The target was an acylphosphatase from Hyphomicrobiales incertae sedis, or possibly one domain of it: MQGVGYRAWLQREARKRGLKGWVRNRRDGRVEGLLCGPRADIEGMLLLIRRGPPAASVDHVCRRPATEEELALGNGGFSVLRDA

The starting design was a 94-residue minibinder: SAVRALGEREVRDLEAAPPSERRKARPLYLRAKDLLDQLDAASDDERAYIERRLRRVLRKLGKMPVKIRFIANVFPTARARARALARRRRELSQ

Folding the sequences together gives this model.
Amino acid sequence: MQGVGYRAWLQREARKRGLKGWVRNRRDGRVEGLLCGPRADIEGMLLLIRRGPPAASVDHVCRRPATEEELALGNGGFSVLRDA
Amino acid sequence: SAVRALGEREVRDLEAAPPSERRKARPLYLRAKDLLDQLDAASDDERAYIERRLRRVLRKLGKMPVKIRFIANVFPTARARARALARRRRELSQ
């Protein structure tokens, strides 16, 4: 949460779209997460993530396939997890 | 073409996907690759038909569930930073 409500905003947008997964702050100050759902919906969500809410500036988004073990860090639905 | 570029990206993403996702997507993946190969050899008359079929396959692939990790570098905008600084100066002056 870079003081701009990014994680809460991301959770709201993911829930609106019926996506499962999670988001959290990393110790290095970056935001990380996992999106689970139809690929087309995830592609749309990643575009939103790249833009961010109005108060946020996002300069880079990296992505990779995720494992079932990584998804299990959340509790179903779309969660904000404790900072890593 | 736009559909060709999308098809090439989807095939590449599937090749990097976990084994279970690759296995589930395999029939559509093989179909997309075949259609991309046909586009390489297509005449102008054939192109629209092949692209239409590829678009249909990509639409079906787009409905399949996947799991994607992401990492984002997130900062306040310059305006948000300026507002936060101004607020802190007011708080310190009280």

The site lay along the target's β-sheet. Binder residues 66 to 76 formed a strand that paired with the target's backbone on both sides, along Val31 to Gly37 and Ser57 to Ala66, while the binder's first helix passed the target's Arg39 and Glu43. All the structures and outcomes here were computed, with the interface as the basis for comparison, and none was measured.

Trial 1 changed glycine 62 to alanine, lysine 67 to asparagine and threonine 77 to serine, and was predicted to be tolerated, with no real gain or loss. All three positions kept their backbone hydrogen bonds. Asn67 gave up the salt bridge to the target's Glu68, while Ser77 added a hydrogen bond to the backbone of the target's Pro54. The starting design remained the parent, the best design so far and the base for further substitutions.

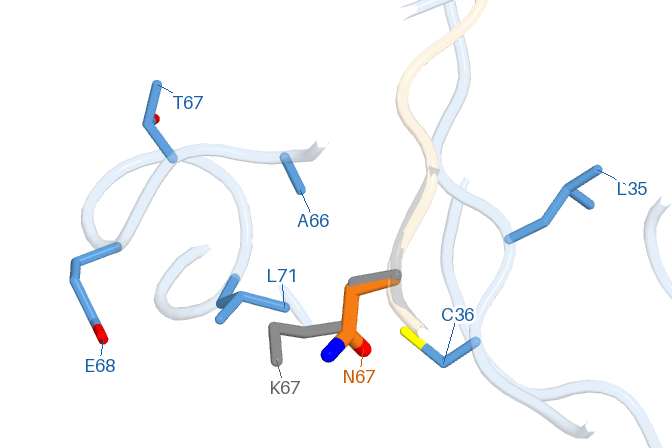
Lysine 67 to asparagine near the target's Cys36, Glu68 and Leu71, with the old side chain gray, the new one orange and target residues blue. These views use one predicted model apiece and draw its polar contacts as dashes; the text follows the consensus of the predictions, so the two can differ.

In trial 2, lysine 63 to arginine, arginine 69 to methionine and valine 74 to alanine made the modelled interface deteriorate. The binder took a different pose. Met69 could not replace the arginine's salt bridges to the target's Glu32 and Glu70, and Ala74 lost the valine's packing against the target's Tyr6, Val31 and Val58. Either loss could have loosened the strand; position 63 had contributed little contact anyway.

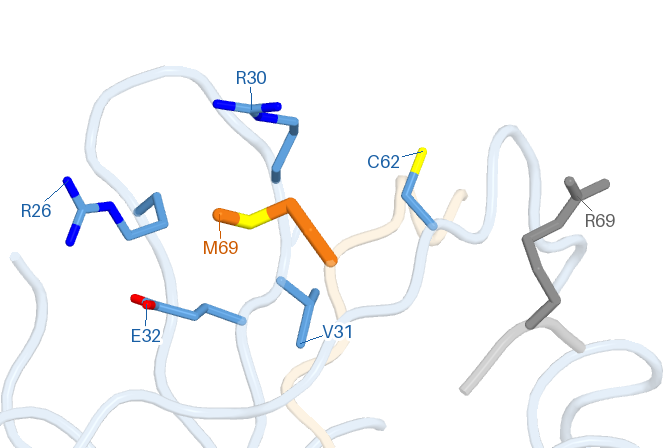
Arginine 69 to methionine near the target's Arg26, Arg30 and Glu32, with the old binder laid onto the new pose.

Trial 3 combined arginine 69 to glutamate with asparagine 73 to leucine and was predicted to be severely damaging. No reliable binding geometry emerged. An acid at 69 would probably be repelled by the target's Glu32 and Glu70, and leucine could not supply Asn73's side-chain hydrogen bond to the target's Asp59.

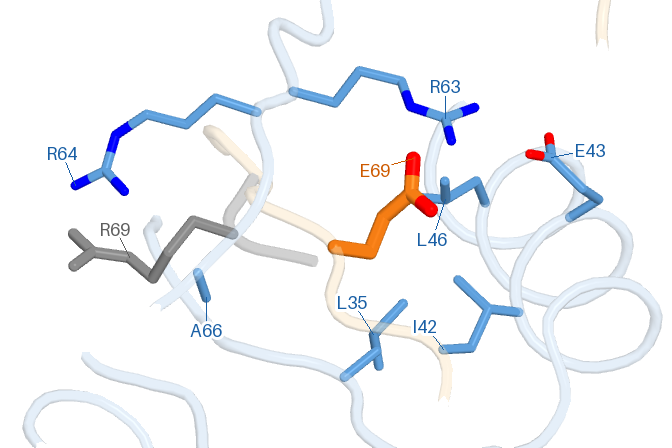
Arginine 69 to glutamate, laid onto the parent's pose, with the target's Leu35, Arg63, Arg64 and Ala66.

With glutamate 10 to valine and threonine 77 to serine, in trial 4, the modelled interface improved greatly. Val10, on the first helix, packed against the target's Arg39 in place of a salt bridge. The binder's Asp13 kept its own bridge to that arginine and gained one to the target's Arg63, and Ser77 again reached the Pro54 backbone. Serine had brought no net gain in trial 1, which hinted at the valine, though neither was tested alone. This became the parent.

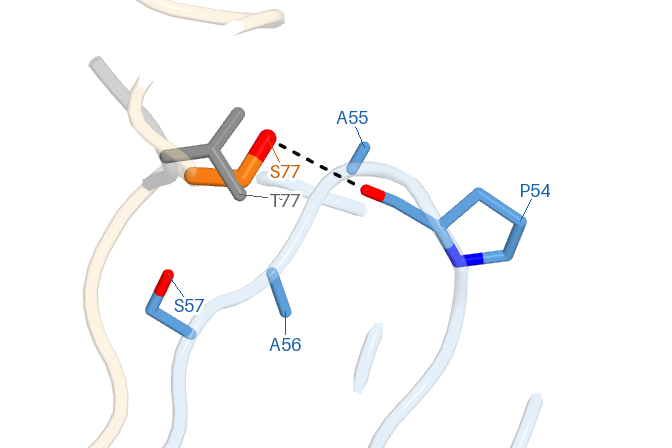
Threonine 77 to serine beside the target's Pro54, Ala55, Ala56 and Ser57.

Trial 5, methionine 64 to aspartate and isoleucine 68 to leucine, was expected to hurt badly. Asp64, in the loop before the strand, lost the backbone hydrogen bond to the target's Arg39, and the binder's Val10 and Asp13 also let go of that arginine. Leu68 stayed paired but packed on the target's Leu46 and Arg63 instead of Ile42 and Arg64. The unravelling around Arg39 seemed the likelier cause.

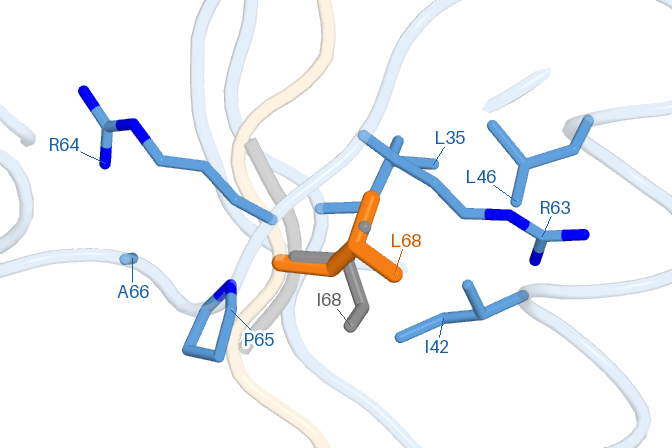
Isoleucine 68 to leucine among the target's Ile42, Leu46, Arg63 and Arg64.

Proline 76 to leucine and serine 77 to tryptophan, in trial 6, caused a steep deterioration of the modelled interface. Leu76 left the target's Met1 and Val4 for Ala56. Trp77 only grazed the target's Ala55, losing the hydrogen bonds that had fastened this end of the strand. The tight approach to the target's loop may have left no room for an indole.

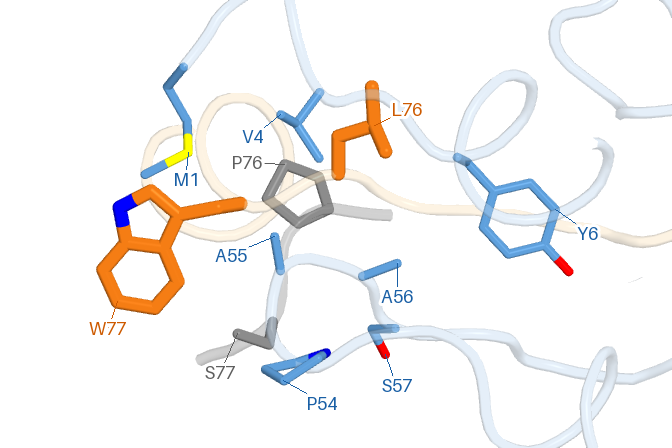
Proline 76 to leucine and serine 77 to tryptophan near the target's Met1, Val4 and Pro54 to Ser57.

Trial 7 introduced lysine 67 to leucine, phenylalanine 70 to leucine and alanine 72 to glutamate, together predicted to be highly damaging. The complex could no longer be modelled with confidence. In the parent, Phe70 had filled a hydrophobic patch formed by the target's Leu10, Leu35, Leu46 and Ile49. Leucine would fill less of it, and Glu72 would put a charge on the same face of the strand, but the blame could not be apportioned.

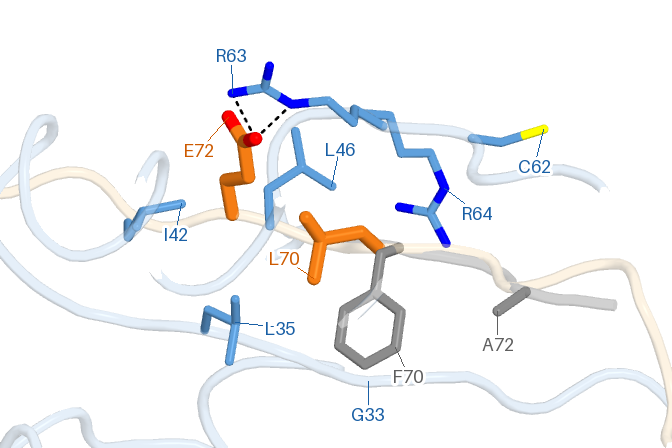
Phenylalanine 70 to leucine and alanine 72 to glutamate, with the target's Gly33, Leu35, Ile42 and Leu46.

In trial 8, arginine 9 to glutamine and isoleucine 68 to methionine were predicted to be advantageous. Gln9 hydrogen-bonded to the target's Glu43, where the arginine had made no lasting contact. Met68 kept the packing on the target's Ile42 and Arg64 and extended it to Arg63 and Pro65, plausibly because a long, flexible side chain could reach them all. Both substitutions passed into the new parent.

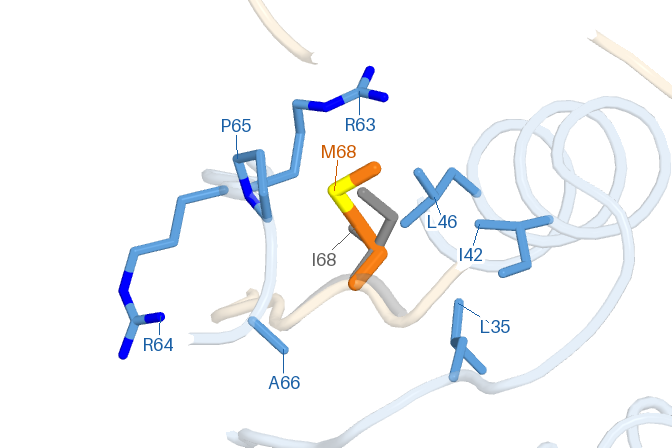
Isoleucine 68 to methionine among the target's Ile42, Arg63, Arg64 and Pro65.

Trial 9 changed aspartate 13 to glutamate, alanine 16 to isoleucine and proline 19 to alanine, and the modelled interface improved. Glu13 kept the salt bridges to the target's Arg39 and Arg63 and also packed on its Pro65, against which Ile16 now offered a larger hydrophobic surface. Ala19, having the backbone NH that proline lacks, could hydrogen-bond to the target's Glu68. All three were carried forward.

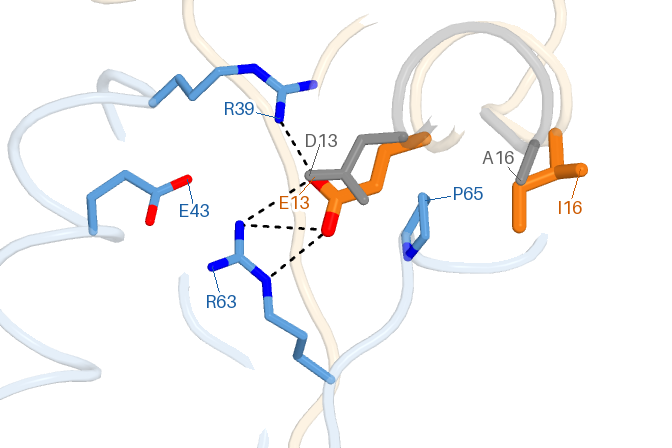
Aspartate 13 to glutamate and alanine 16 to isoleucine near the target's Arg39, Glu43, Arg63 and Pro65.

Arginine 69 to valine and phenylalanine 70 to arginine, in trial 10, were expected to hurt severely. The prediction settled on no dependable pose. Valine removed the charge that had paired with the target's Glu32 and Glu70, while Arg70 would have driven a charge into the target's hydrophobic patch, probably at considerable cost.

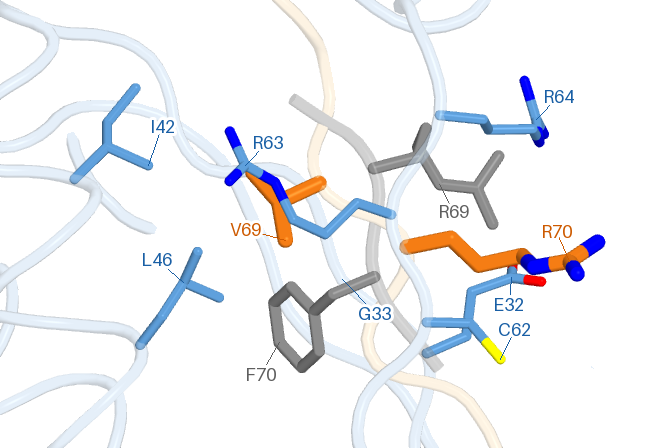
Arginine 69 to valine and phenylalanine 70 to arginine, with the target's Glu32, Ile42, Leu46 and Arg64.

Trial 11, glutamine 9 to glutamate and alanine 17 to methionine, was predicted to be damaging. Glu9 traded the hydrogen bond to the target's Glu43 for a salt bridge to its Arg63. Met17 packed on the target's Pro65, but the binder's Ala19 lost its bond to Glu68. With gains on both sides of these exchanges, the contacts did not clearly explain the decline.

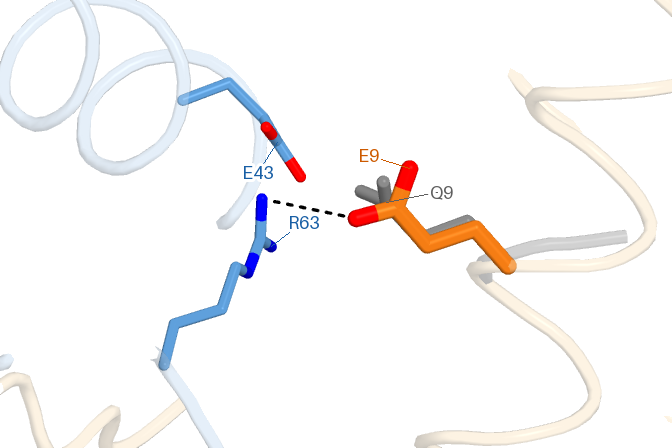
Glutamine 9 to glutamate with the target's Glu43 and Arg63.

Under glutamate 13 to arginine, asparagine 73 to aspartate and phenylalanine 75 to methionine, in trial 12, the modelled interface deteriorated sharply. Arg13 paired with the target's Glu43 but forfeited both earlier salt bridges and sat near the like charge of Arg63. The binder's Val10 and Ile16 lost their packing too, suggesting a displaced helix. On the strand, Asp73 gained a bridge to the target's Arg30 but lost the side-chain bond to its Asp59, which Met75 also ceased to cover.

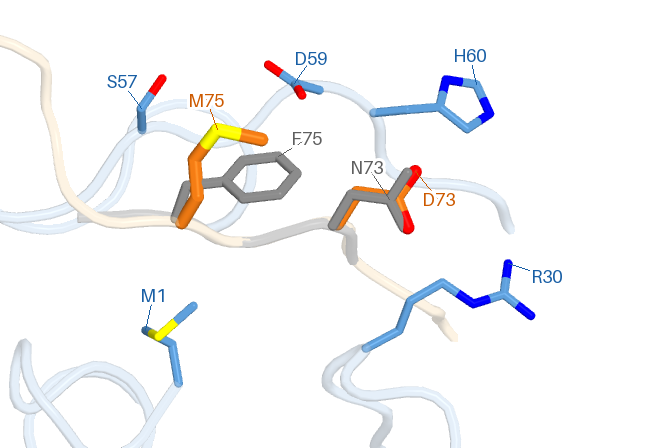
Asparagine 73 to aspartate and phenylalanine 75 to methionine near the target's Arg30, Ser57, Asp59 and His60.

Trial 13 brought valine 66 to isoleucine, methionine 68 to arginine and phenylalanine 75 to leucine, and was predicted to be very damaging. The strand slipped out of register: Arg68 bonded to the target's Gly37, formerly Val66's partner, and Leu75 to its Asp59 and His60, formerly Asn73's. Ile66 kept only glancing contact. The slip may have spared Arg68 burial against the target's Ile42, though it left the charge beside Arg39.

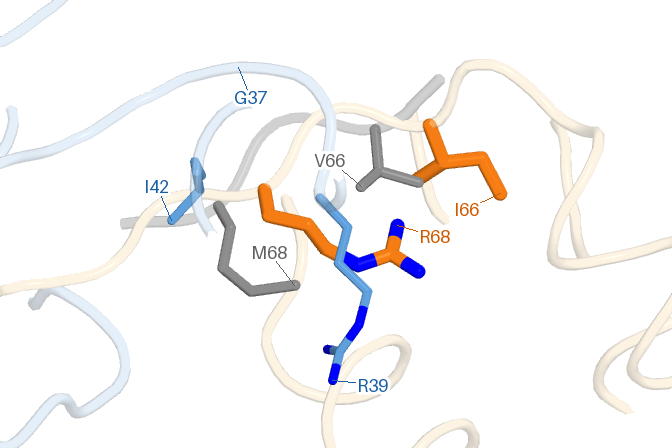
Methionine 68 to arginine and valine 66 to isoleucine near the target's Gly37, Arg39 and Ile42, with the old binder laid onto the new pose.

Phenylalanine 70 to methionine, alanine 72 to valine and serine 77 to glycine, in trial 14, left the modelled interface essentially level. Met70 occupied the same hydrophobic patch, and Val72 added packing on the target's Tyr6, Ile49 and Val61. Gly77 kept only the backbone bond to the target's Ala55. Gains may have offset losses, but evidently neither an aromatic ring at 70 nor a hydroxyl at 77 was indispensable. The parent was retained.

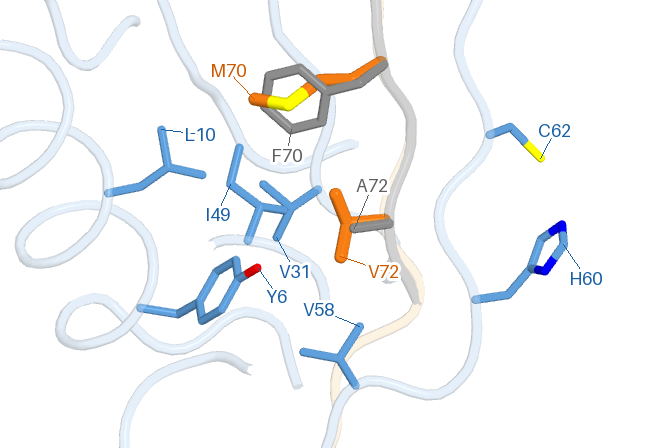
Phenylalanine 70 to methionine and alanine 72 to valine among the target's Tyr6, Leu10, Val31 and Ile49.

In trial 15, glutamate 13 to aspartate and lysine 67 to asparagine were expected to hurt. Asp13 kept its salt bridges but no longer packed on the target's Pro65, and the binder's Pro18 and Ala19 lost their contacts. Asn67 dropped the lysine's hydrogen bonds to the target's Asn75 and the backbone of Leu71 and Leu73. Those bonds had been absent from the starting design, perhaps explaining why asparagine was tolerated in trial 1.

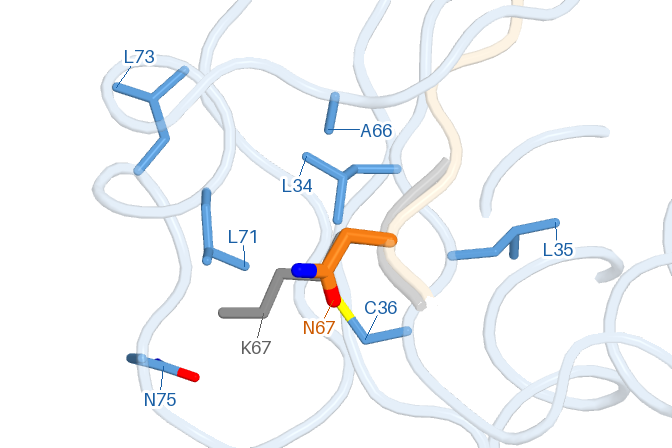
Lysine 67 to asparagine near the target's Cys36, Leu71, Leu73 and Asn75.

Trial 16, proline 18 to glutamate and lysine 63 to valine, was predicted to be tolerated, without advantage over the parent. Glu18 exchanged packing on the target's Ala66 and Leu71 for packing on Thr67 and Glu68, where a hydrogen bond to the backbone may have offset the like charge. Val63, like the lysine, only brushed the target's Pro38.

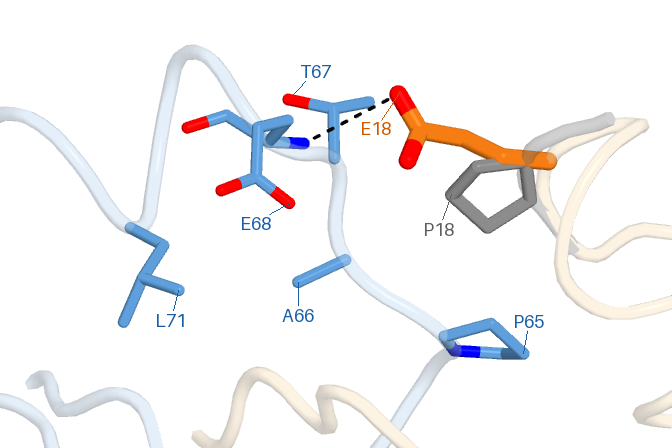
Proline 18 to glutamate alongside the target's Ala66, Thr67, Glu68 and Leu71.

With glutamate 13 to aspartate and arginine 69 to valine, in trial 17, the modelled interface deteriorated. Val69 kept its backbone bond to the target's Arg64 but lost the salt bridges and the packing on the target's Trp22 and Leu34. Asp13 again came with lost contacts at binder positions 18 and 19, so the valine's share was uncertain. That the complex held together with Val69 pointed to Arg70 as the main problem in trial 10.

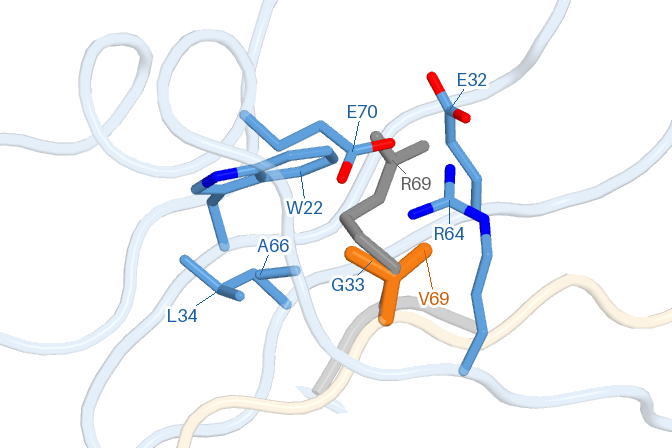
Arginine 69 to valine among the target's Trp22, Glu32, Leu34 and Glu70.

The best design overall was the parent from trial 9, predicted with confidence to form a far better interface than the start. It carried Gln9, Val10, Glu13, Ile16, Ala19, Met68 and Ser77: SAVRALGEQVVRELEIAPASERRKARPLYLRAKDLLDQLDAASDDERAYIERRLRRVLRKLGKMPVKMRFIANVFPSARARARALARRRRELSQ

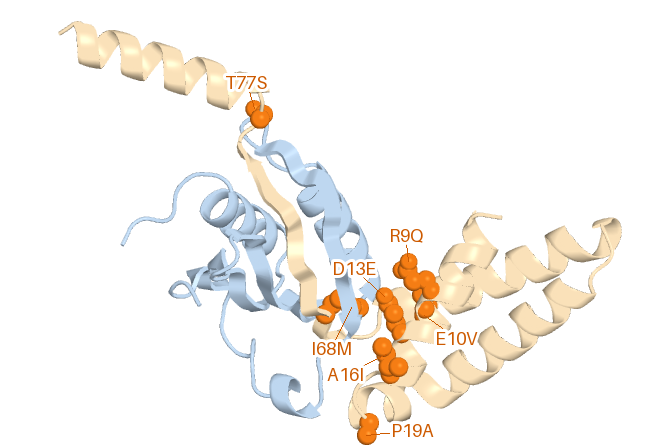
The whole final complex, with the target pale blue, the binder pale orange and side chains that differ from the start as orange spheres.

For this target, the predictions favored a binder strand paired in register on both edges, with hydrophobic side chains along one face: valine at 66, methionine at 68, phenylalanine or methionine at 70, alanine or valine at 72 and valine at 74. Between these, they favored Lys67, Arg69 against the target's Glu32 and Glu70, and Asn73 by its Asp59, with a small residue at 77. On the binder's first helix, they favored Gln9 towards the target's Glu43, Val10 on its Arg39, Glu13 bridging its Arg39 and Arg63, and Ile16 on its Pro65, followed by a free backbone NH at 19.

The changes to avoid, though always seen in combination with others, were charges on the strand's hydrophobic face, loss of the positive charge at 69, charge reversal or shortening at 13, aspartate at 64 and bulk at 77.